An arginine on a surface loop was the landmark of this site, offering a positive charge and a long flank for a binder to lean against. It belonged to the target, a DUF427 domain-containing protein from Aureimonas, and the binder was a nanobody. Every structure and binding effect here came from calculation, and none from experiment.

The target sequence: MTMSQSEQSVRVERAVGSVVVKHHDAVIAASKAALVVHGEREAPIYYLPRQDVYFEQMTAAELPGRGAPDDRSWFSVTASGGGLDHAAWVLRRPEGELAAVEGYVGFDPDKLSVMAD

The starting nanobody: QVQLQESGGGLVQAGDSLRLSCAASGRTSIIGVMGWFRQAPGKEREFVAGILVSSGSTHYADFVKGRFTISRDNVKNTVYLQMNSLKPEDTAVYYCAADPVDWISDRPSGYNYWGQGTQVTVSS

A model of the two together, with the target as the first chain:
């Protein structure tokens, strides 16, 4: 259920405990230093430090369409049967509240299993 | 996952040239960008030059214009920095950097993999 609108639009906090990102049985990323972003989408978005991400489980992807914003670099997940187009991203020059996730990888919770303690 | 090894640093006179090399090993197929940063004592690490693996497109910091050239040998997974017309202000430790993202960031936070650095000292 969505409240009316986020009063602060975007808020970044430290995730409590460990966060694991999976596709089926494949671990895509796991970190004790994740950040969680509220207000970017209805669901919280987890961002994990690059060093905690298994990039061999993903491949760089082009922007998802002509005219798509170029504010981020995309990855498609290839592990465990593959086929998850544009499931992860890195913000290129995040500003405002999102500056805190510069250098982190964000994961789409509709496409990947994001398990947080 | 990726290891980077710089070489080619040293002590030279102002006006001299040097060529730095950075060899990548390990899971090099995931690399989308490689670049060079430098750090003088007491200063922050600053961007020098970057190159995209797929396209070969390059970008340089403003202070470099015309003096340094970045290039890459795809077969050897090695990136080079040709530094000409060196000045004492170029004295620094030069670091090779790489990242899976296909985009040249001018900030250290944009790169996951780093070499140990190679010292370049330019005397007047």
């Amino acid at each position: 259920m969505t409240m009316s609108q986020s009063e602060q639009s975007v808020r970044v906090e430290r995730a409590v405990g460990s966060v694991v990102v999976k596709h089926h049985d494949a671990v895509i990323a796991a970190s004790k230093a994740a950040l969680v972003v509220h207000g970017e989408r209805e669901a919280p978005i987890y961002y994990l430090p690059r060093q905690d991400v298994y990039f061999e489980q993903m491949t760089a992807a082009e922007l998802p369409g002509r005219g798509a914003p170029d504010d981020r670099s995309w990855f498609s997940v290839t592990a465990s049967g593959g086929g998850l187009d544009h499931a992860a991203w890195v913000l290129r020059r995040p500003e405002g509240e999102l500056a805190a996730v510069e250098g982190y990888v964000g994961f789409d919770p509709d496409k990947l299993s994001v398990m947080a303690d | 996952q990726v290891q980077l090894q710089e070489s080619g640093g040293g002590l030279v006179q102002a006006g001299d040239s040097l060529r730095l090399s950075c060899a990548a090993s390990g899971r090099t197929s995931i690399i989308g960008v490689m670049g060079w940063f430098r750090q003088a004592p007491g200063k922050e690490r600053e961007f020098v030059a970057g190159i995209l693996v797929s396209s070969g497109s390059t970008h340089y910091a403003d202070f470099v214009k015309g003096r340094f050239t970045i290039s890459r040998d795809n077969v050897k997974n090695t990136v080079y920095l040709q530094m000409n017309s060196l000045k004492p202000e170029d004295t620094a430790v030069y670091y090779c950097a790489a990242d899976p993202v296909d985009w040249i960031s001018d900030r250290p936070s944009g790169y996951n993999y780093w070499g140990q650095g190679t010292q370049v000292t330019v005397s007047s």

Residues were numbered sequentially along each chain, without antibody numbering. At the start, the binder's CDR3 loop made most of the contacts. It reached the target's Arg50, a hydrophobic patch of Phe55, Phe75 and Val90, and the charged loop residues Arg92, Arg93 and Glu102. Each round made substitutions in the incumbent, the best design so far, and was judged against it.

## Round 1

The first variant changed the binder's Val101 to Tyr, Tyr111 to Gln and Asn112 to Lys. According to the prediction, it bound far worse than the starting design. No reliable complex emerged. Val101 had sat against the target's Ser73, Phe75 and Val90, where tyrosine may have been too bulky, and the lysine put a positive charge where Asn112 had met the target's Arg50.

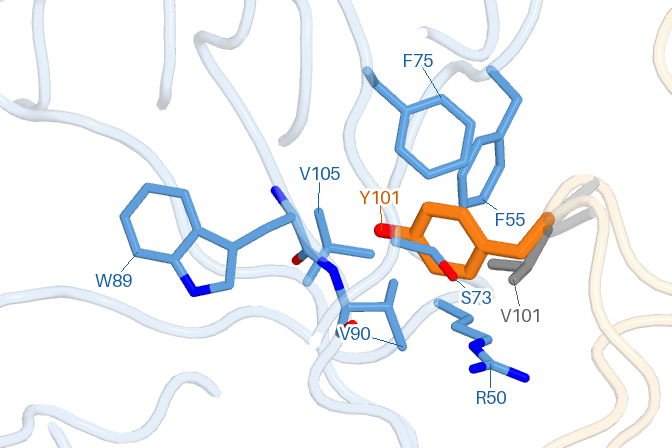
Val101 to Tyr, laid onto the earlier pose near Phe55, Phe75 and Val90, with the old side chain gray, the new one orange and target residues blue. Each close-up shows one of several predicted models, with close polar atoms joined by dashes; the description keeps to bonds found in a majority of the models.

## Round 2

Trp103 to Tyr and Asn112 to Met yielded a binder predicted to grip far more firmly. Asn112 had touched only the target's Arg50, whereas methionine also reached Gln51 and Phe55, plausibly because its flexible, nonpolar chain suited those surfaces. Tyr103 kept the tryptophan's contact with the target's Arg92 but gave up Arg93. The backbone hydrogen bond to Arg50 moved from the binder's Gly110 to Ser109. Both substitutions were carried forward, their separate contributions unknown.

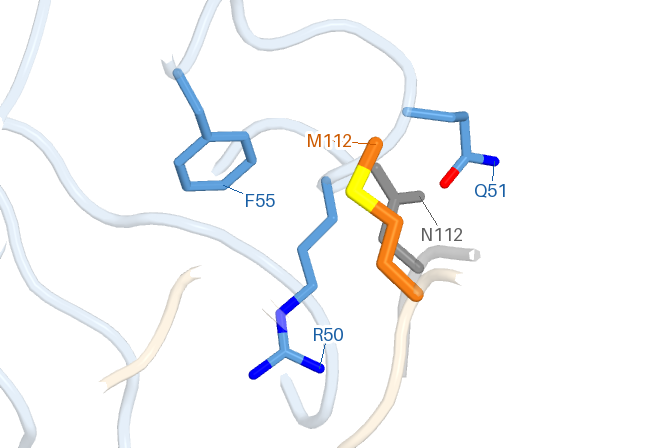
Asn112 to Met, beside the target's Arg50, Gln51 and Phe55.

## Round 3

For Ile30 to Val, Val101 to Arg and Ser109 to Arg, the computed outcome was a large loss. The variant could not be placed with confidence. Ile30, in CDR1, had touched the target's Phe55 and Glu56, Val101 its Phe75 and Val90, and Ser109 had hydrogen-bonded to its Glu102. Putting a charge on the hydrophobic patch was one likely cost.

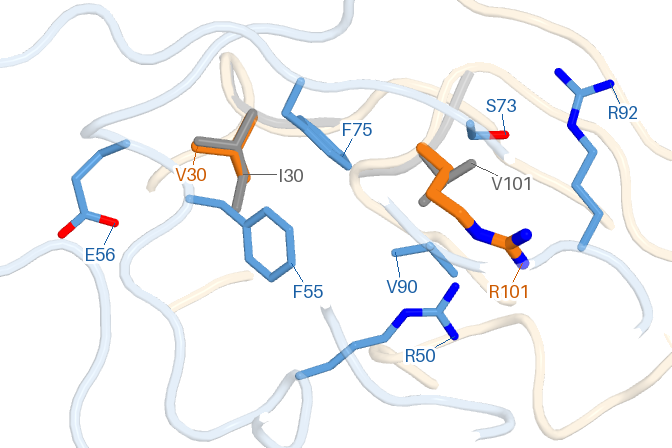
Val101 to Arg and Ile30 to Val, laid onto the earlier pose near the target's Phe55, Glu56, Phe75 and Val90.

## Round 4

Given Asp102 to Ser and Asp106 to Ser, the binder was expected to bind far worse. Its position 102 only grazed the target before and after, but Asp106 had formed a salt bridge with the target's Arg93, and serine made no lasting contact. Removing negative charge opposite an arginine-rich surface probably hurt.

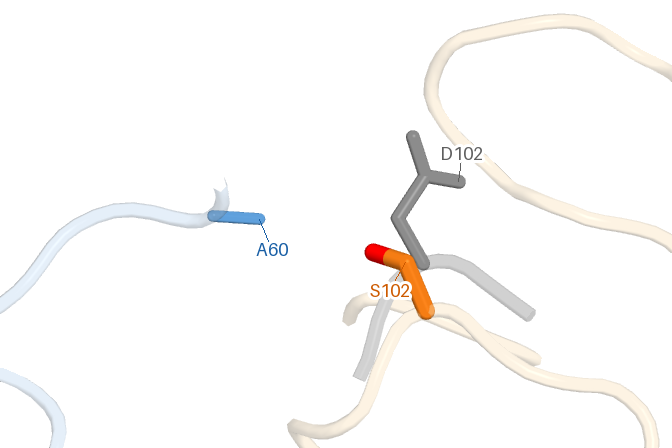
Asp102 to Ser, near the target's Ala60.

## Round 5

With Ser109 to Thr and Tyr111 to Pro, predicted binding went down. Threonine lost the serine's hydrogen bonds to the target's Arg50 and Glu102, and proline lost the tyrosine's faint touch on Arg50. New hydrogen bonds, from the binder's Tyr103 to Arg93 and Gly110 to Arg50, apparently did not compensate. The round 2 design remained the incumbent.

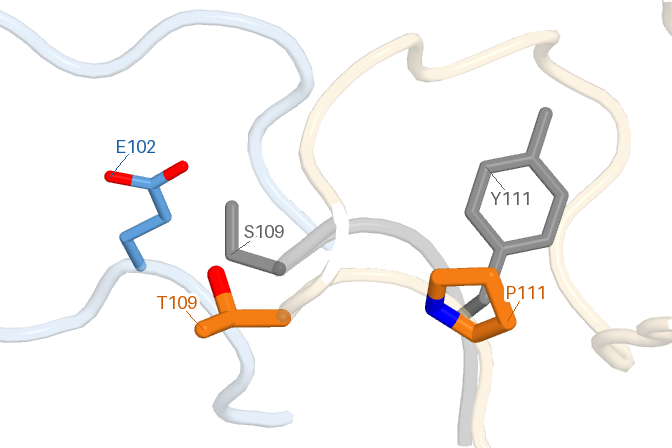
Ser109 to Thr and Tyr111 to Pro, with the target's Glu102.

## Round 6

The variant with Gly32 to Lys, Leu52 to Ser and Ser109 to Pro probably bound far better, by the calculation. Positions 32 and 52, in CDR1 and CDR2, had no lasting target contact before or after. Proline gave up the serine's hydrogen bond to the target's Glu102 but still rested against it and kept the backbone bond to Arg50. The binder's Val101 shifted from Val90 to Phe55.

These contacts did not obviously explain so large a gain. Proline may have stiffened the loop in a useful shape, or the other two substitutions may have acted indirectly. All three entered the new incumbent.

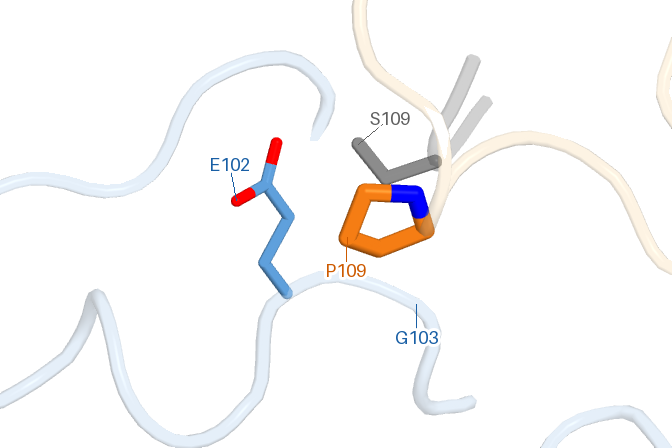
Ser109 to Pro, beside the target's Glu102 and Gly103.

## Round 7

Next came Tyr103 to Asn, Pro109 to Phe and Gly110 to Ala. The prediction had this variant binding far worse than the incumbent, with no dependable placement. It lacked the aromatic ring that had lain against the target's Arg92, and it altered a proline and glycine near Arg50 that may have shaped the loop.

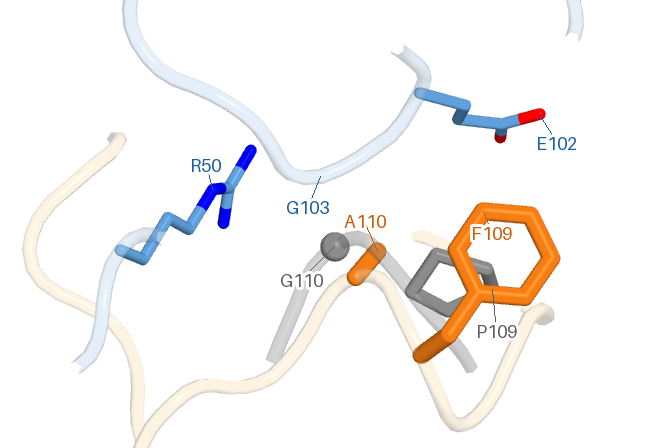
Pro109 to Phe and Gly110 to Ala, near the target's Arg50, Glu102 and Gly103.

## Round 8

Tyr103 to Asp with Met112 to Trp produced a much weaker modelled grip. Aspartate might have seemed a natural partner for the target's Arg92, but it could not offer the tyrosine's broad face. Rigid tryptophan may also have crowded Arg50 and Gln51, where methionine had fitted. With no trustworthy complex, both readings stayed tentative.

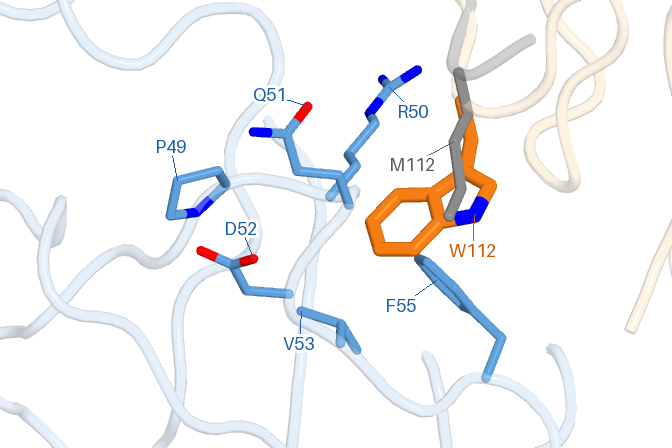
Met112 to Trp, among the target's Arg50, Gln51 and Phe55.

## Round 9

Tyr103 to Trp, Pro109 to Ser and Met112 to Asn restored the original CDR3, and the predicted result was a heavy loss. The incumbent's contacts with the target's Arg92, Glu102, Arg50 and Gln51 gave way to an uncertain pose. Only Lys32 and Ser52 still differed from the starting binder, so that pair evidently could not deliver the improvement alone.

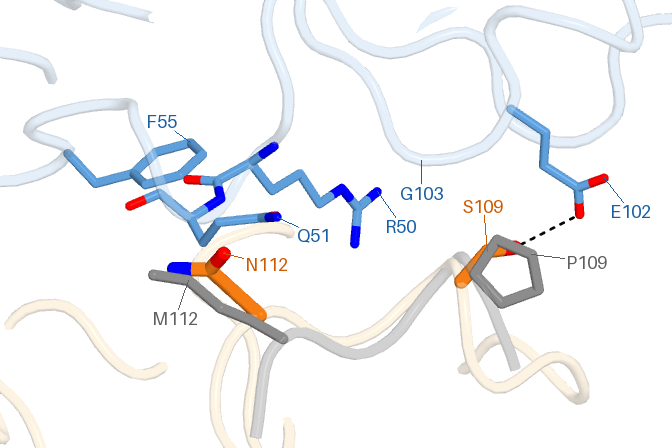
Met112 to Asn and Pro109 to Ser, near the target's Arg50, Gln51, Phe55 and Glu102.

## Round 10

A binder given Arg27 to Ala, Arg107 to Pro and Gly110 to Pro was likely to bind far worse in the model. No convincing arrangement was found. In the incumbent, Arg27 had formed a salt bridge with the target's Glu56, and Arg107 with its Glu102. Neither replacement could pair with a charge, and the prolines may have distorted CDR3.

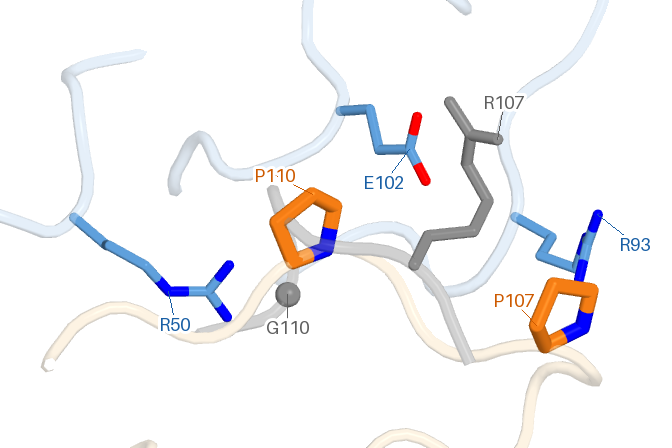
Arg107 to Pro and Gly110 to Pro, laid onto the earlier pose near the target's Arg50, Arg93 and Glu102.

## Round 11

Under Val101 to Met, Arg107 to Asp and Gly110 to Thr, computed binding fell sharply, leaving no credible pose. Arg107 had sat close to the target's like-charged Arg93, but reversing its charge presumably traded that repulsion for another with Glu102. Methionine stayed hydrophobic, though it was longer than the valine that had nestled against Phe55 and Phe75.

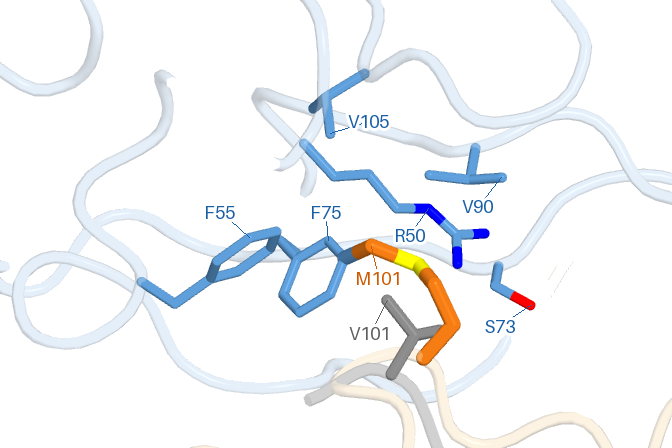
Val101 to Met, near the target's Phe55, Phe75 and Val90.

## Round 12

The variant carrying Pro100 to Glu and Arg107 to Gly probably bound far worse, the modelling suggested. Its position on the target was unresolved. Glutamate brought charge where proline had lain against the target's Phe55, while glycine removed the side chain that had spanned Arg93 and Glu102. Either could have been costly.

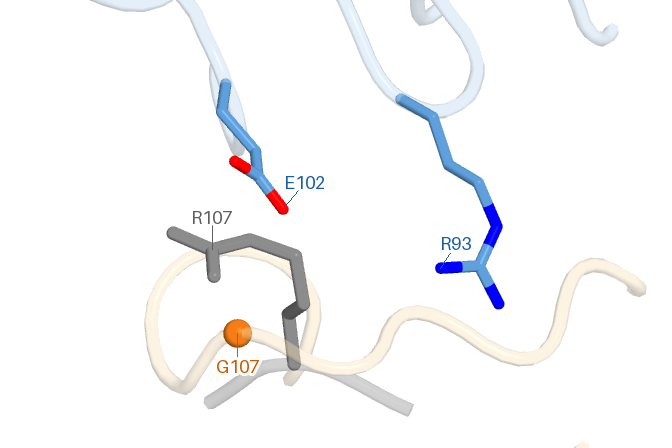
Arg107 to Gly, beside the target's Arg93 and Glu102.

## Round 13

With Pro100 to Met, Ile104 to Leu and Pro109 to Ser, the prediction was for much poorer binding. Methionine still touched the target's Phe55, and position 104 stayed out of contact. Serine regained its hydrogen bond to Glu102, but the backbone bond to Arg50 passed to the binder's Gly110. With so much contact preserved, losing the rigidity of the prolines was a plausible explanation.

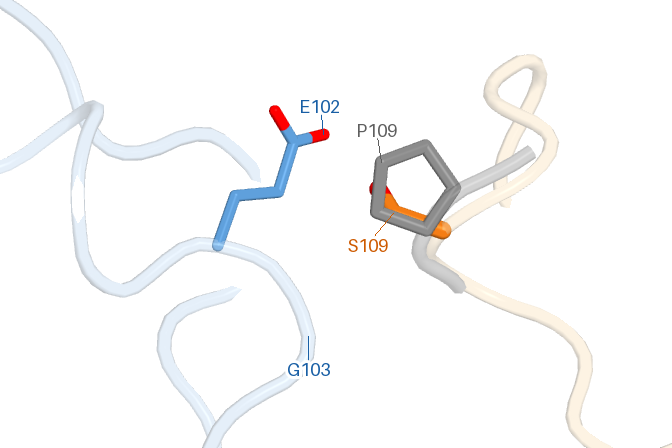
Pro109 to Ser, beside the target's Glu102 and Gly103.

## Round 14

Asp99 to Leu, Tyr103 to Thr and Pro109 to Arg gave a binder expected to hold on far less firmly. It had no well-defined pose. Leucine could not replace the aspartate's salt bridge with the target's Arg50, and threonine offered Arg92 less surface. Any attraction between the new arginine and the target's Glu102 was apparently insufficient.

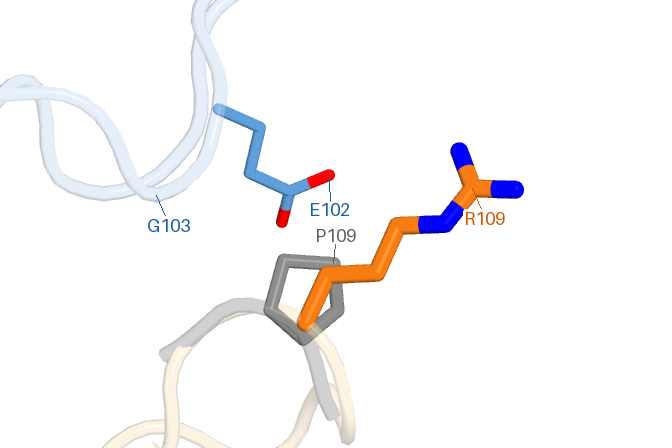
Pro109 to Arg, laid onto the earlier pose near the target's Glu102 and Gly103.

## Round 15

For Tyr103 to Trp and Gly110 to Pro, the modelled outcome was a large loss. Although bigger than tyrosine, tryptophan only brushed the target's Arg92. Pro110 took over the backbone bond to Arg50 from Pro109, and the binder's Asp106 lost its salt bridge with Arg93, suggesting that the loop had shifted.

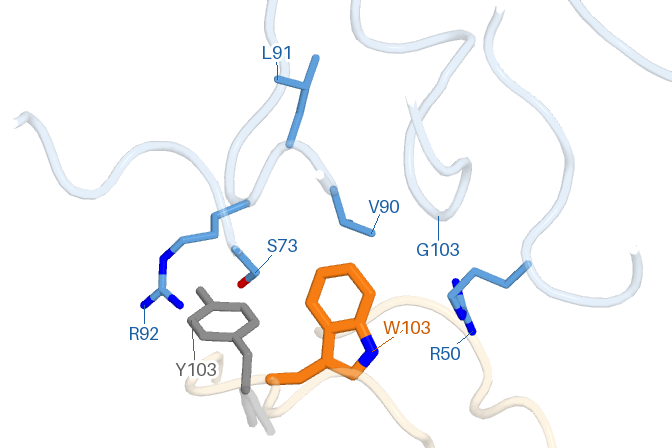
Tyr103 to Trp, near the target's Val90, Leu91 and Arg92.

## Round 16

Once given Asp99 to Ser and Pro109 to Leu, the binder was predicted to bind far worse. Serine reduced the salt bridge with the target's Arg50 to a glancing touch, a likely cost. Leucine still met Glu102, but the backbone bond to Arg50 moved to the binder's Gly110, and Val101 slid from Phe55 back to Val90.

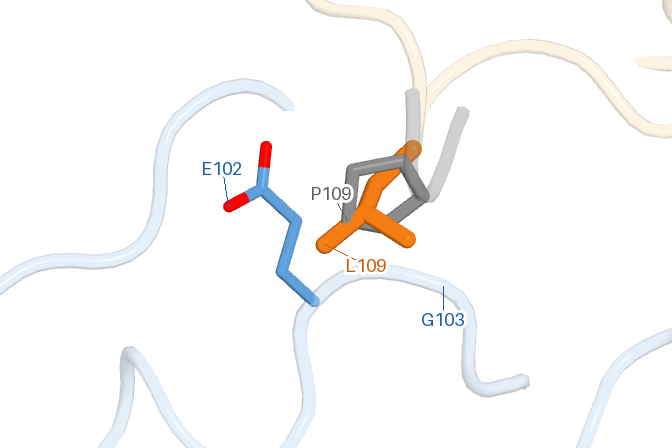
Pro109 to Leu, beside the target's Glu102 and Gly103.

## Round 17

With Pro100 to Met, Tyr103 to Leu and Gly110 to Phe, predicted binding dropped steeply. Met100 and Leu103 kept contact with the target's Phe55 and Arg92, respectively. Phenylalanine reached Val90, Glu102 and Gly103 and took the backbone bond to Arg50 from Pro109. Yet the binder's Arg27 and Asp106 lost their salt bridges, so the added bulk may have displaced more useful contacts.

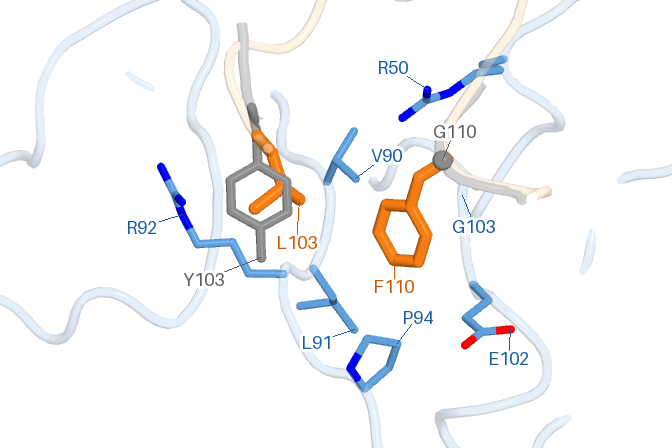
Gly110 to Phe and Tyr103 to Leu, near the target's Arg50, Val90, Arg92 and Glu102.

## What the target wanted

The round 6 design finished best, with a confidently modelled interface and far better predicted binding than the start. It carried Gly32 to Lys, Leu52 to Ser, Trp103 to Tyr, Ser109 to Pro and Asn112 to Met.

The final sequence: QVQLQESGGGLVQAGDSLRLSCAASGRTSIIKVMGWFRQAPGKEREFVAGISVSSGSTHYADFVKGRFTISRDNVKNTVYLQMNSLKPEDTAVYYCAADPVDYISDRPPGYMYWGQGTQVTVSS

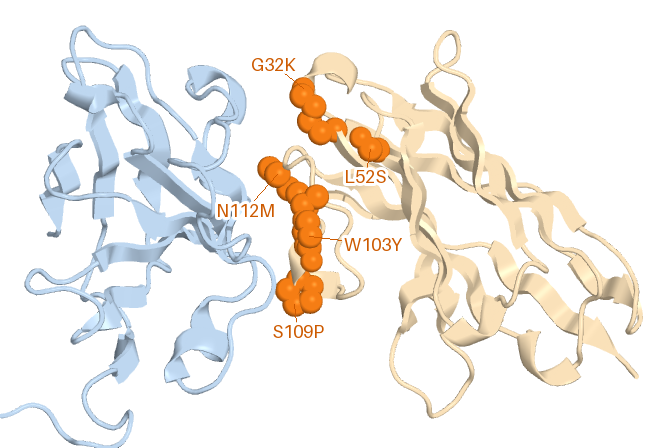
The final complex, with the target pale blue, the binder pale orange and the side chains that differ from the start as orange spheres.

No substitution was tested alone, so the lessons rested on combinations. The predictions favored matched charges: the binder's Asp99 and Asp106 opposite the target's Arg50 and Arg93, and its Arg27 and Arg107 opposite Glu56 and Glu102. They favored compact, nonpolar Pro100 and Val101 on the phenylalanine patch, a tyrosine at 103 against Arg92, and a flexible methionine at 112 along Arg50 and Gln51. They also favored proline at 109, with its backbone bonded to Arg50, followed by glycine at 110.

On these predictions, the things to avoid were removing or reversing the paired charges, putting charge or bulk on the hydrophobic patch, and adding a side chain at 110, even one that touched more of the target.